The target was a bacterial dinitrogenase iron-molybdenum cofactor biosynthesis domain-containing protein, with this sequence: MNIAISAAGPTLDSPVFDEFRRTPFLLIVNVDTMECTSIPHAAHEGSDTALADTVLEHRCEALITGKIGEEAFKILADDHVTRYVGSGLTAGMALEAMEARSLKLIRNPDGSDECNENHHEVEELQVCSGHTH

The starting binder was a nanobody, with this one: EVQLLESGGGEVQPGGSLRLSCAASGFTLSKYIMSWYRQAPGKQREWVSTIDPEGITFYAESVKGRFTISRDNAKNTLYLQMSSLRAEDTAVYYCARGTRNYILSPNSGSAVWGQGTLVTVKP

The predicted pose of the binder on its target:
Amino acid sequence: MNIAISAAGPTLDSPVFDEFRRTPFLLIVNVDTMECTSIPHAAHEGSDTALADTVLEHRCEALITGKIGEEAFKILADDHVTRYVGSGLTAGMALEAMEARSLKLIRNPDGSDECNENHHEVEELQVCSGHTH
Amino acid sequence: EVQLLESGGGEVQPGGSLRLSCAASGFTLSKYIMSWYRQAPGKQREWVSTIDPEGITFYAESVKGRFTISRDNAKNTLYLQMSSLRAEDTAVYYCARGTRNYILSPNSGSAVWGQGTLVTVKP
Repeated sequence: MNIAISAAGPTLDSPVFDEFRRTPFLLIVNVDTMECTSIPHAAHEGSDTALADTVLEHRCEALITGKIGEEAFKILADDHVTRYVGSGLTAGMALEAMEARSLKLIRNPDGSDECNENHHEVEELQVCSGHTH
Repeated sequence: EVQLLESGGGEVQPGGSLRLSCAASGFTLSKYIMSWYRQAPGKQREWVSTIDPEGITFYAESVKGRFTISRDNAKNTLYLQMSSLRAEDTAVYYCARGTRNYILSPNSGSAVWGQGTLVTVKP
């Protein structure tokens, strides 16, 4: 199982980067082996779709990042890549927190974490818990 | 045969400068992602700096503003200019070749490493 992480450096000791499209590195971590492959990314204004495509090419099931643009968010959400907020942590700590189910989901591309749950369904599952498939 | 050979290590006083070299043979250095790592006694190997084939450079926060990665394509050689050296910079420094697009982790069997050069910053 592969997890993608936006990072300020190429190792798990690196801080999670706070903006997906400008991340200097994209880490691809196999959580079964803990192997980490790092992709350096030259910052280019205007597009993070190539980064999102790279996440999909490596068959990542999740992305840990800071802010993410609408276009990349949509690409990842449409292909069932779960997005987590990892800002303020190292990549390794964020990965541990994700496994412990303690990371916040990125619910909206504008950085809002507001959940529109004016009415609860009779189902016990909360639709805005971020468990998308 | 692909080889990397580091040189330029030695003893310096705090605040001093050194330039490390990494001579590459068996491949064209400028076509690959090239990195410097360091390993202090009893610690894991730590990333220091990277230069990509386009010449874009990246630095660990702990060395940013003090170290400069560069290369000389005619000499097929990677450099690390170190200045304002501190005791915590004491380590064996390694150059590493990744792929054309990826930095390979230290535990990867596919990364190419040099033998290392020791930098000691005396107290």

Let's begin with the site, numbering each chain sequentially rather than by an antibody scheme. The target offered Phe25 and the stretch from Cys36 to Pro40 in strands, along with loop residues Ala8 to Thr11, Pro24, His41 and Ala42. None of these nanobodies was made or assayed, so every structure and outcome here is a computed prediction.

At the start, the binder's framework Trp47 lay against the target's Gly9, Pro10 and Phe25. In the binder's CDR2 loop, Phe58 met the target's Pro24, Phe25, Pro40 and His41, while its neighbour Ile56 covered target Ala42. CDR1 contributed Ile33, and CDR3 contributed Tyr102, Ile103 and Ser105.

## Design 1: tryptophan at 103

The first swap, p.Ile103Trp in CDR3, gave a far poorer predicted binder. The isoleucine had nestled against the target's Pro10, Phe25 and Pro40, with its backbone hydrogen-bonded to that of target Ser38. With tryptophan, no reliable binding arrangement emerged. A backbone pairing leaves little freedom to shift, so the large indole may have had nowhere to go.

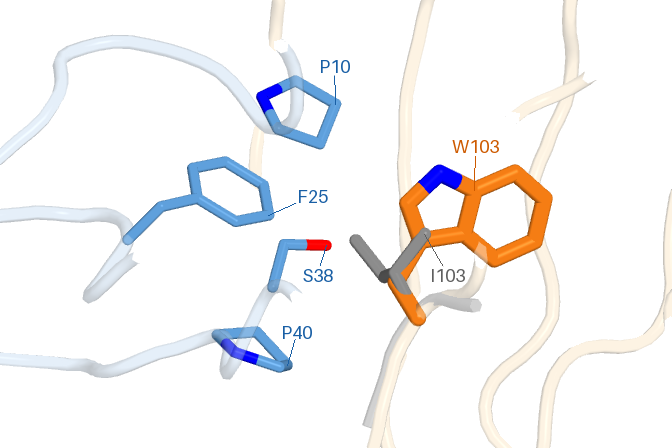
The p.Ile103Trp swap, with the old side chain in gray, the new one in orange, and target Pro10, Phe25, Ser38 and Pro40 in blue. The close-ups each come from a single predicted structure, whose polar contacts are dashed; a bond that most other predictions lack is treated as absent in the text.

## Design 2: phenylalanine at 105

Further along CDR3, p.Ser105Phe made a poorer predicted binder than the start. Serine had formed a hydrogen bond to the backbone of target Cys36, whereas the phenylalanine variant could not be placed with confidence. Plausibly, a bulky ring did not suit so close an approach to the target's main chain.

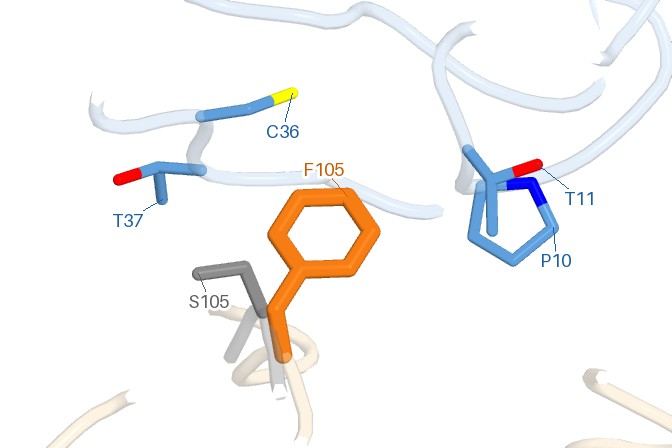
The p.Ser105Phe swap beside target Pro10, Thr11, Cys36 and Thr37.

## Design 3: valine at 103

With p.Ile103Val, the starting nanobody became a far better predicted binder. Valine kept the backbone bond to target Ser38 and the contact with target Pro10, but gave up isoleucine's packing against target Phe25 and Pro40.

Notice that the design improved while this residue touched less. Valine is branched like isoleucine, a shape that suits an extended backbone, but is one carbon smaller. It may have let the loop settle more comfortably against the strand. This became the best design so far.

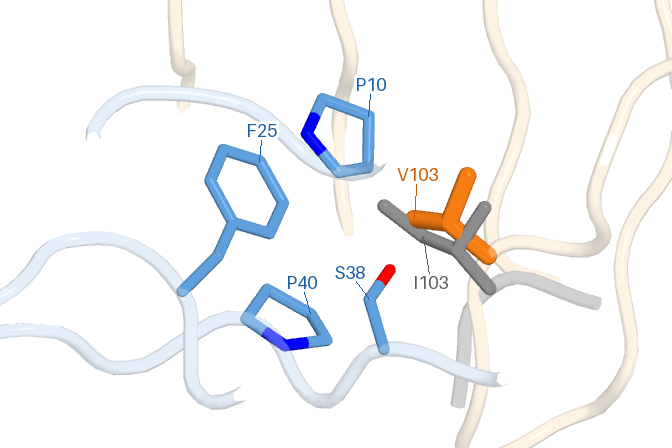
The p.Ile103Val swap among target Pro10, Phe25, Ser38 and Pro40.

## Design 4: threonine at 102

Adding p.Tyr102Thr, next door in CDR3, produced a poorer predicted binder. In the best design so far, tyrosine rested on the target's Thr37 and Ile39 and hydrogen-bonded to its His58. The much shorter threonine leaned on target Ser38 instead, apparently an inadequate exchange. The swap was dropped.

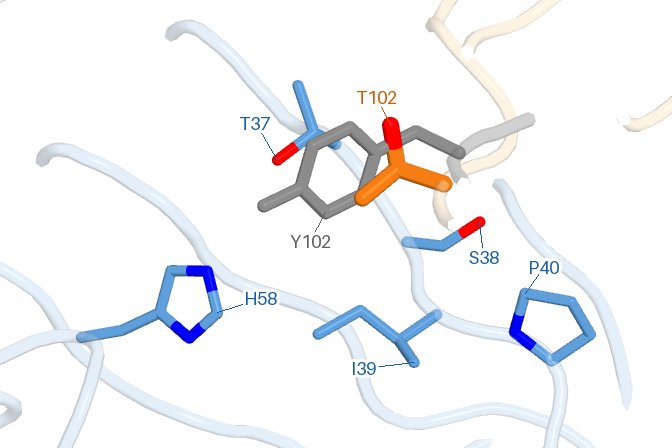
The p.Tyr102Thr swap with target Thr37 to Pro40 and His58.

## Design 5: tyrosine at 50

In CDR2, p.Thr50Tyr yielded a much poorer predicted binder. Threonine had only grazed target Phe25, so you might imagine space there to fill. Yet tyrosine left no dependable model of the complex. One reading is that its ring crowded a region already occupied by the binder's Trp47 and Phe58. Threonine stayed.

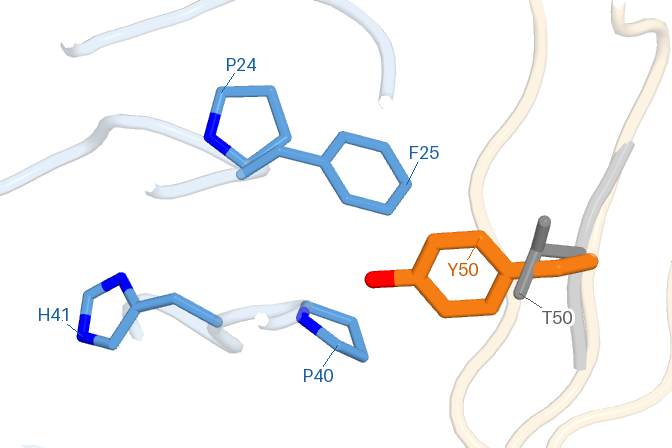
The p.Thr50Tyr variant laid onto the earlier design's pose, with target Pro24, Phe25, Pro40 and His41.

## Design 6: valine at 33, threonine at 52

The pair p.Ile33Val + p.Asp52Thr, in CDR1 and CDR2, made a better predicted binder. Binder Ile33 had pressed against target Pro40, which valine now only brushed. Meanwhile binder position 52, where aspartate had lacked a lasting contact, met that same proline through threonine.

Threonine's methyl group should suit a nonpolar proline ring better than a charged carboxylate does. But the swaps came together, so we cannot credit either alone. Both joined Val103 in the best design so far.

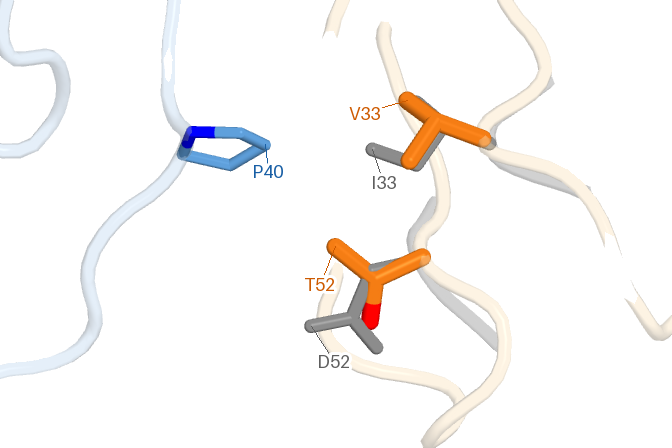
The p.Ile33Val + p.Asp52Thr swaps around target Pro40.

## Design 7: serine at 102

On that background, the design carrying p.Tyr102Ser was a better predicted binder. Gone were tyrosine's packing on target Thr37 and Ile39 and its hydrogen bond to target His58. Serine merely skimmed the target from Thr37 to Pro40.

Those contacts do not explain the gain. Nor is shrinking the side chain a sufficient account, since threonine had lost to tyrosine, albeit on an earlier background. Perhaps being both tiny and unbranched helped the loop fit. Serine was carried forward in the best design so far.

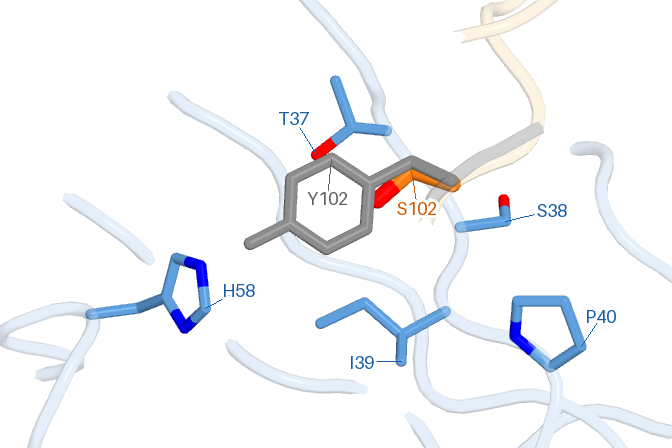
The p.Tyr102Ser swap alongside target Thr37 to Pro40 and His58.

## Design 8: tryptophan at 102

At the same position, p.Ser102Trp gave a far poorer predicted binder. Serine's light touch along the target strand gave way to a complex with no trustworthy geometry. Tyrosine had been accommodated here, so aromatic character alone was unlikely to be the trouble, but the broader double ring may not have fitted.

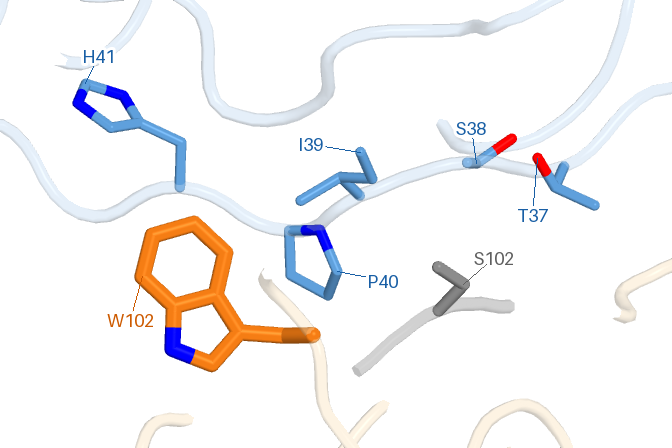
The p.Ser102Trp variant superimposed on the earlier design's pose, with target Thr37 to His41.

## Design 9: serine at 31

Over in CDR1, p.Lys31Ser left predicted binding about the same. Neither lysine nor serine held a steady contact with the target, which suggests that this positive charge mattered little to the interface. The best design so far kept its lysine.

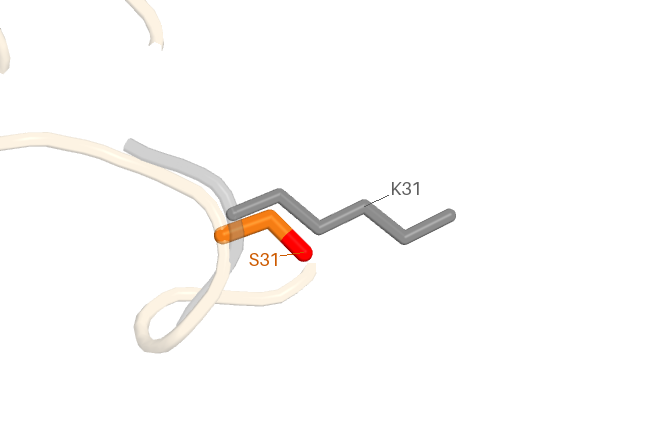
The p.Lys31Ser swap, with no target residue near enough to draw.

## Design 10: proline at 109

The CDR3 swap p.Gly109Pro made a roughly equivalent predicted binder. Neither residue engaged the target consistently. Proline restricts a backbone much more than glycine does, so this point in the loop seemed to tolerate stiffening without profiting from it. Glycine was retained.

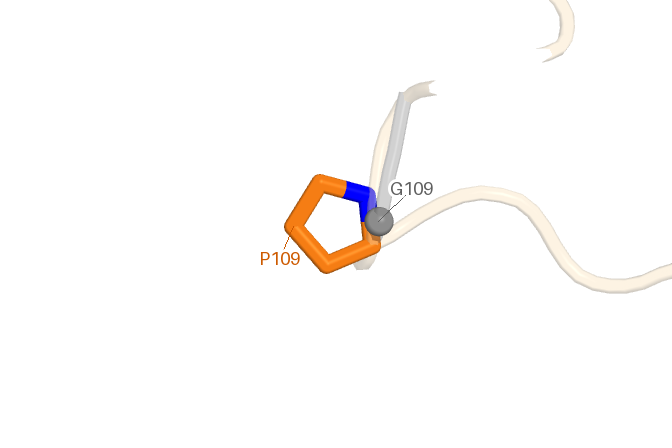
The p.Gly109Pro swap, with no target residue within drawing range.

## Design 11: arginine at 108

One residue earlier, p.Ser108Arg resulted in a far poorer predicted binder. Serine had no persistent partner on the target, yet with arginine the nanobody could not be positioned reliably. No lost contact accounts for that. The long, charged side chain might have disturbed the shape of CDR3, and the swap was set aside.

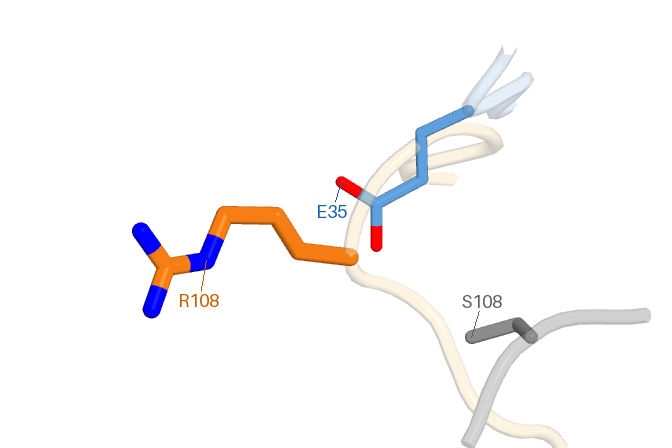
The p.Ser108Arg variant laid onto the earlier design's pose, with target Glu35.

## Design 12: threonine at 102, proline at 105

Together, p.Ser102Thr + p.Ser105Pro made a poorer predicted binder than the best design so far. Threonine packed against target Thr37 and Ser38, where serine had made only glancing contact. Binder Ser105 had by now been resting on target Cys36 and sharing a backbone-to-backbone hydrogen bond with it. Proline lost that bond and hardly reached the cysteine.

Proline has no backbone amide hydrogen to donate, which makes it an awkward partner for a strand. Still, threonine at 102 had fared poorly before, so either swap could have contributed.

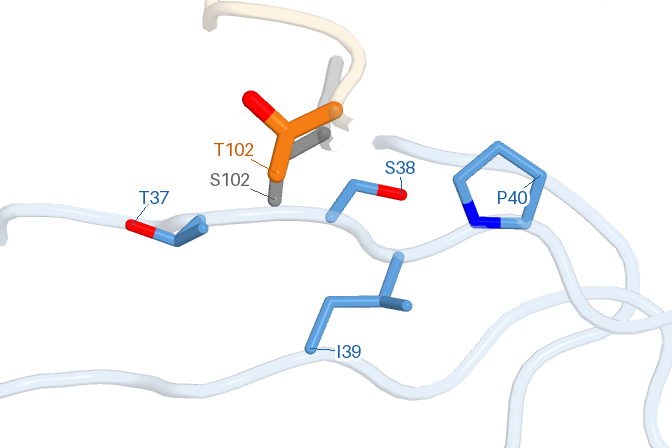
The p.Ser102Thr swap with target Thr37, Ser38, Ile39 and Pro40.

## Design 13: isoleucine at 101, threonine at 102

The CDR3 combination p.Asn101Ile + p.Ser102Thr was a much poorer predicted binder. Both original residues had lightly touched the target around Ser38 to Pro40. Now isoleucine lay against target Leu95 and Glu96, and threonine just reached that glutamate.

In the model, then, the loop had moved to a different patch, so the new packing was no reinforcement of the original site. The two swaps' effects could not be separated, and neither was kept.

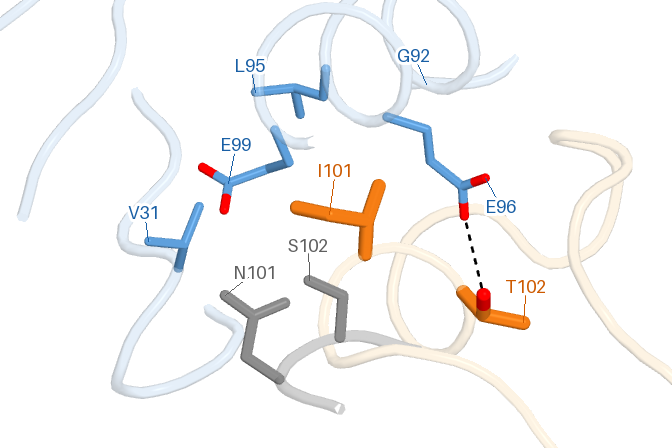
The p.Asn101Ile + p.Ser102Thr swaps, with the old binder laid onto the new pose near target Val31, Gly92, Leu95, Glu96 and Glu99.

## Design 14: asparagine at 102

A far poorer predicted binder came from p.Ser102Asn. Serine had skirted target Thr37 to Pro40, while asparagine gave no convincing placement. Both are polar, and asparagine is smaller than the tyrosine that once fitted, so neither polarity nor bulk alone explains this. Shape or backbone preference may have mattered. Serine remained.

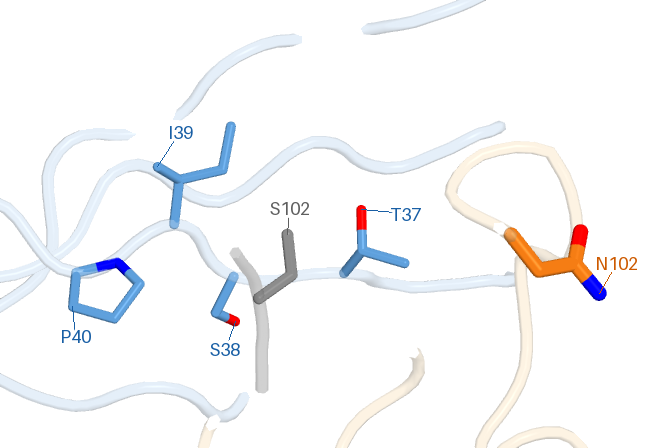
The p.Ser102Asn variant overlaid on the earlier design's pose, with target Thr37 to Pro40.

## Design 15: histidine at 103

With p.Val103His, the nanobody was a far poorer predicted binder than the best design so far. Valine had contacted target Pro10 and paired its backbone with target Ser38, but histidine left the binding arrangement uncertain. As with tryptophan, a ring probably fitted badly here, and this one also brought polar atoms to a largely nonpolar patch.

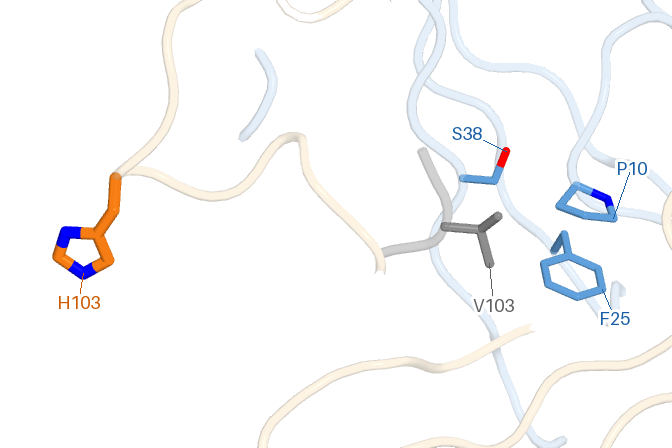
The p.Val103His variant laid onto the earlier design's pose, with target Pro10, Phe25 and Ser38.

## What the predictions favored

The best design overall was design 7, carrying p.Ile33Val + p.Asp52Thr + p.Tyr102Ser + p.Ile103Val. It was a far better predicted binder than the start, with a confidently modelled interface.

Its sequence was: EVQLLESGGGEVQPGGSLRLSCAASGFTLSKYVMSWYRQAPGKQREWVSTITPEGITFYAESVKGRFTISRDNAKNTLYLQMSSLRAEDTAVYYCARGTRNSVLSPNSGSAVWGQGTLVTVKP

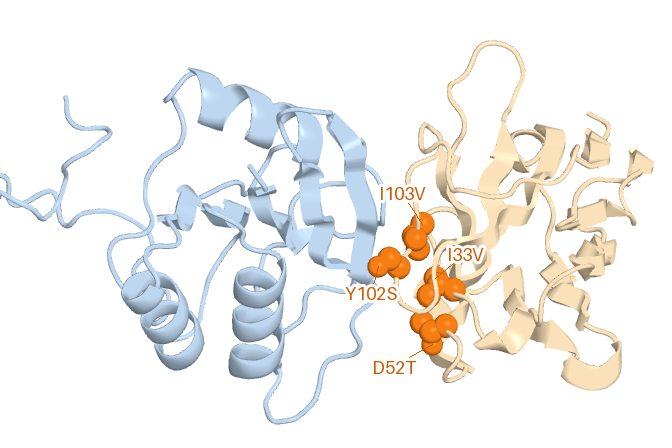
The whole final complex, with the target in pale blue, the binder in pale orange, and side chains that differ from the start as orange spheres.

So what did this target want? The predictions favored a CDR3 that bonded backbone to backbone with the target strand, through binder Val103 to target Ser38 and binder Ser105 to target Cys36. A compact aliphatic side chain did best at 103, and serine did best among the residues tried at 102 and 105.

Around that pairing, the binder's aromatic Trp47 and Phe58 covered target Phe25 and nearby prolines, and binder Ile56 met target Ala42, though none of those binder positions was varied. Near target Pro40, the favored binder combination was an uncharged Thr52 with Val33.

The predictions argued against rings at binder positions 50, 103 and 105, against tryptophan, asparagine or threonine at 102, and against arginine at 108. Along this strand, they favored keeping the backbone bonds and using side chains compact enough to sit beside them.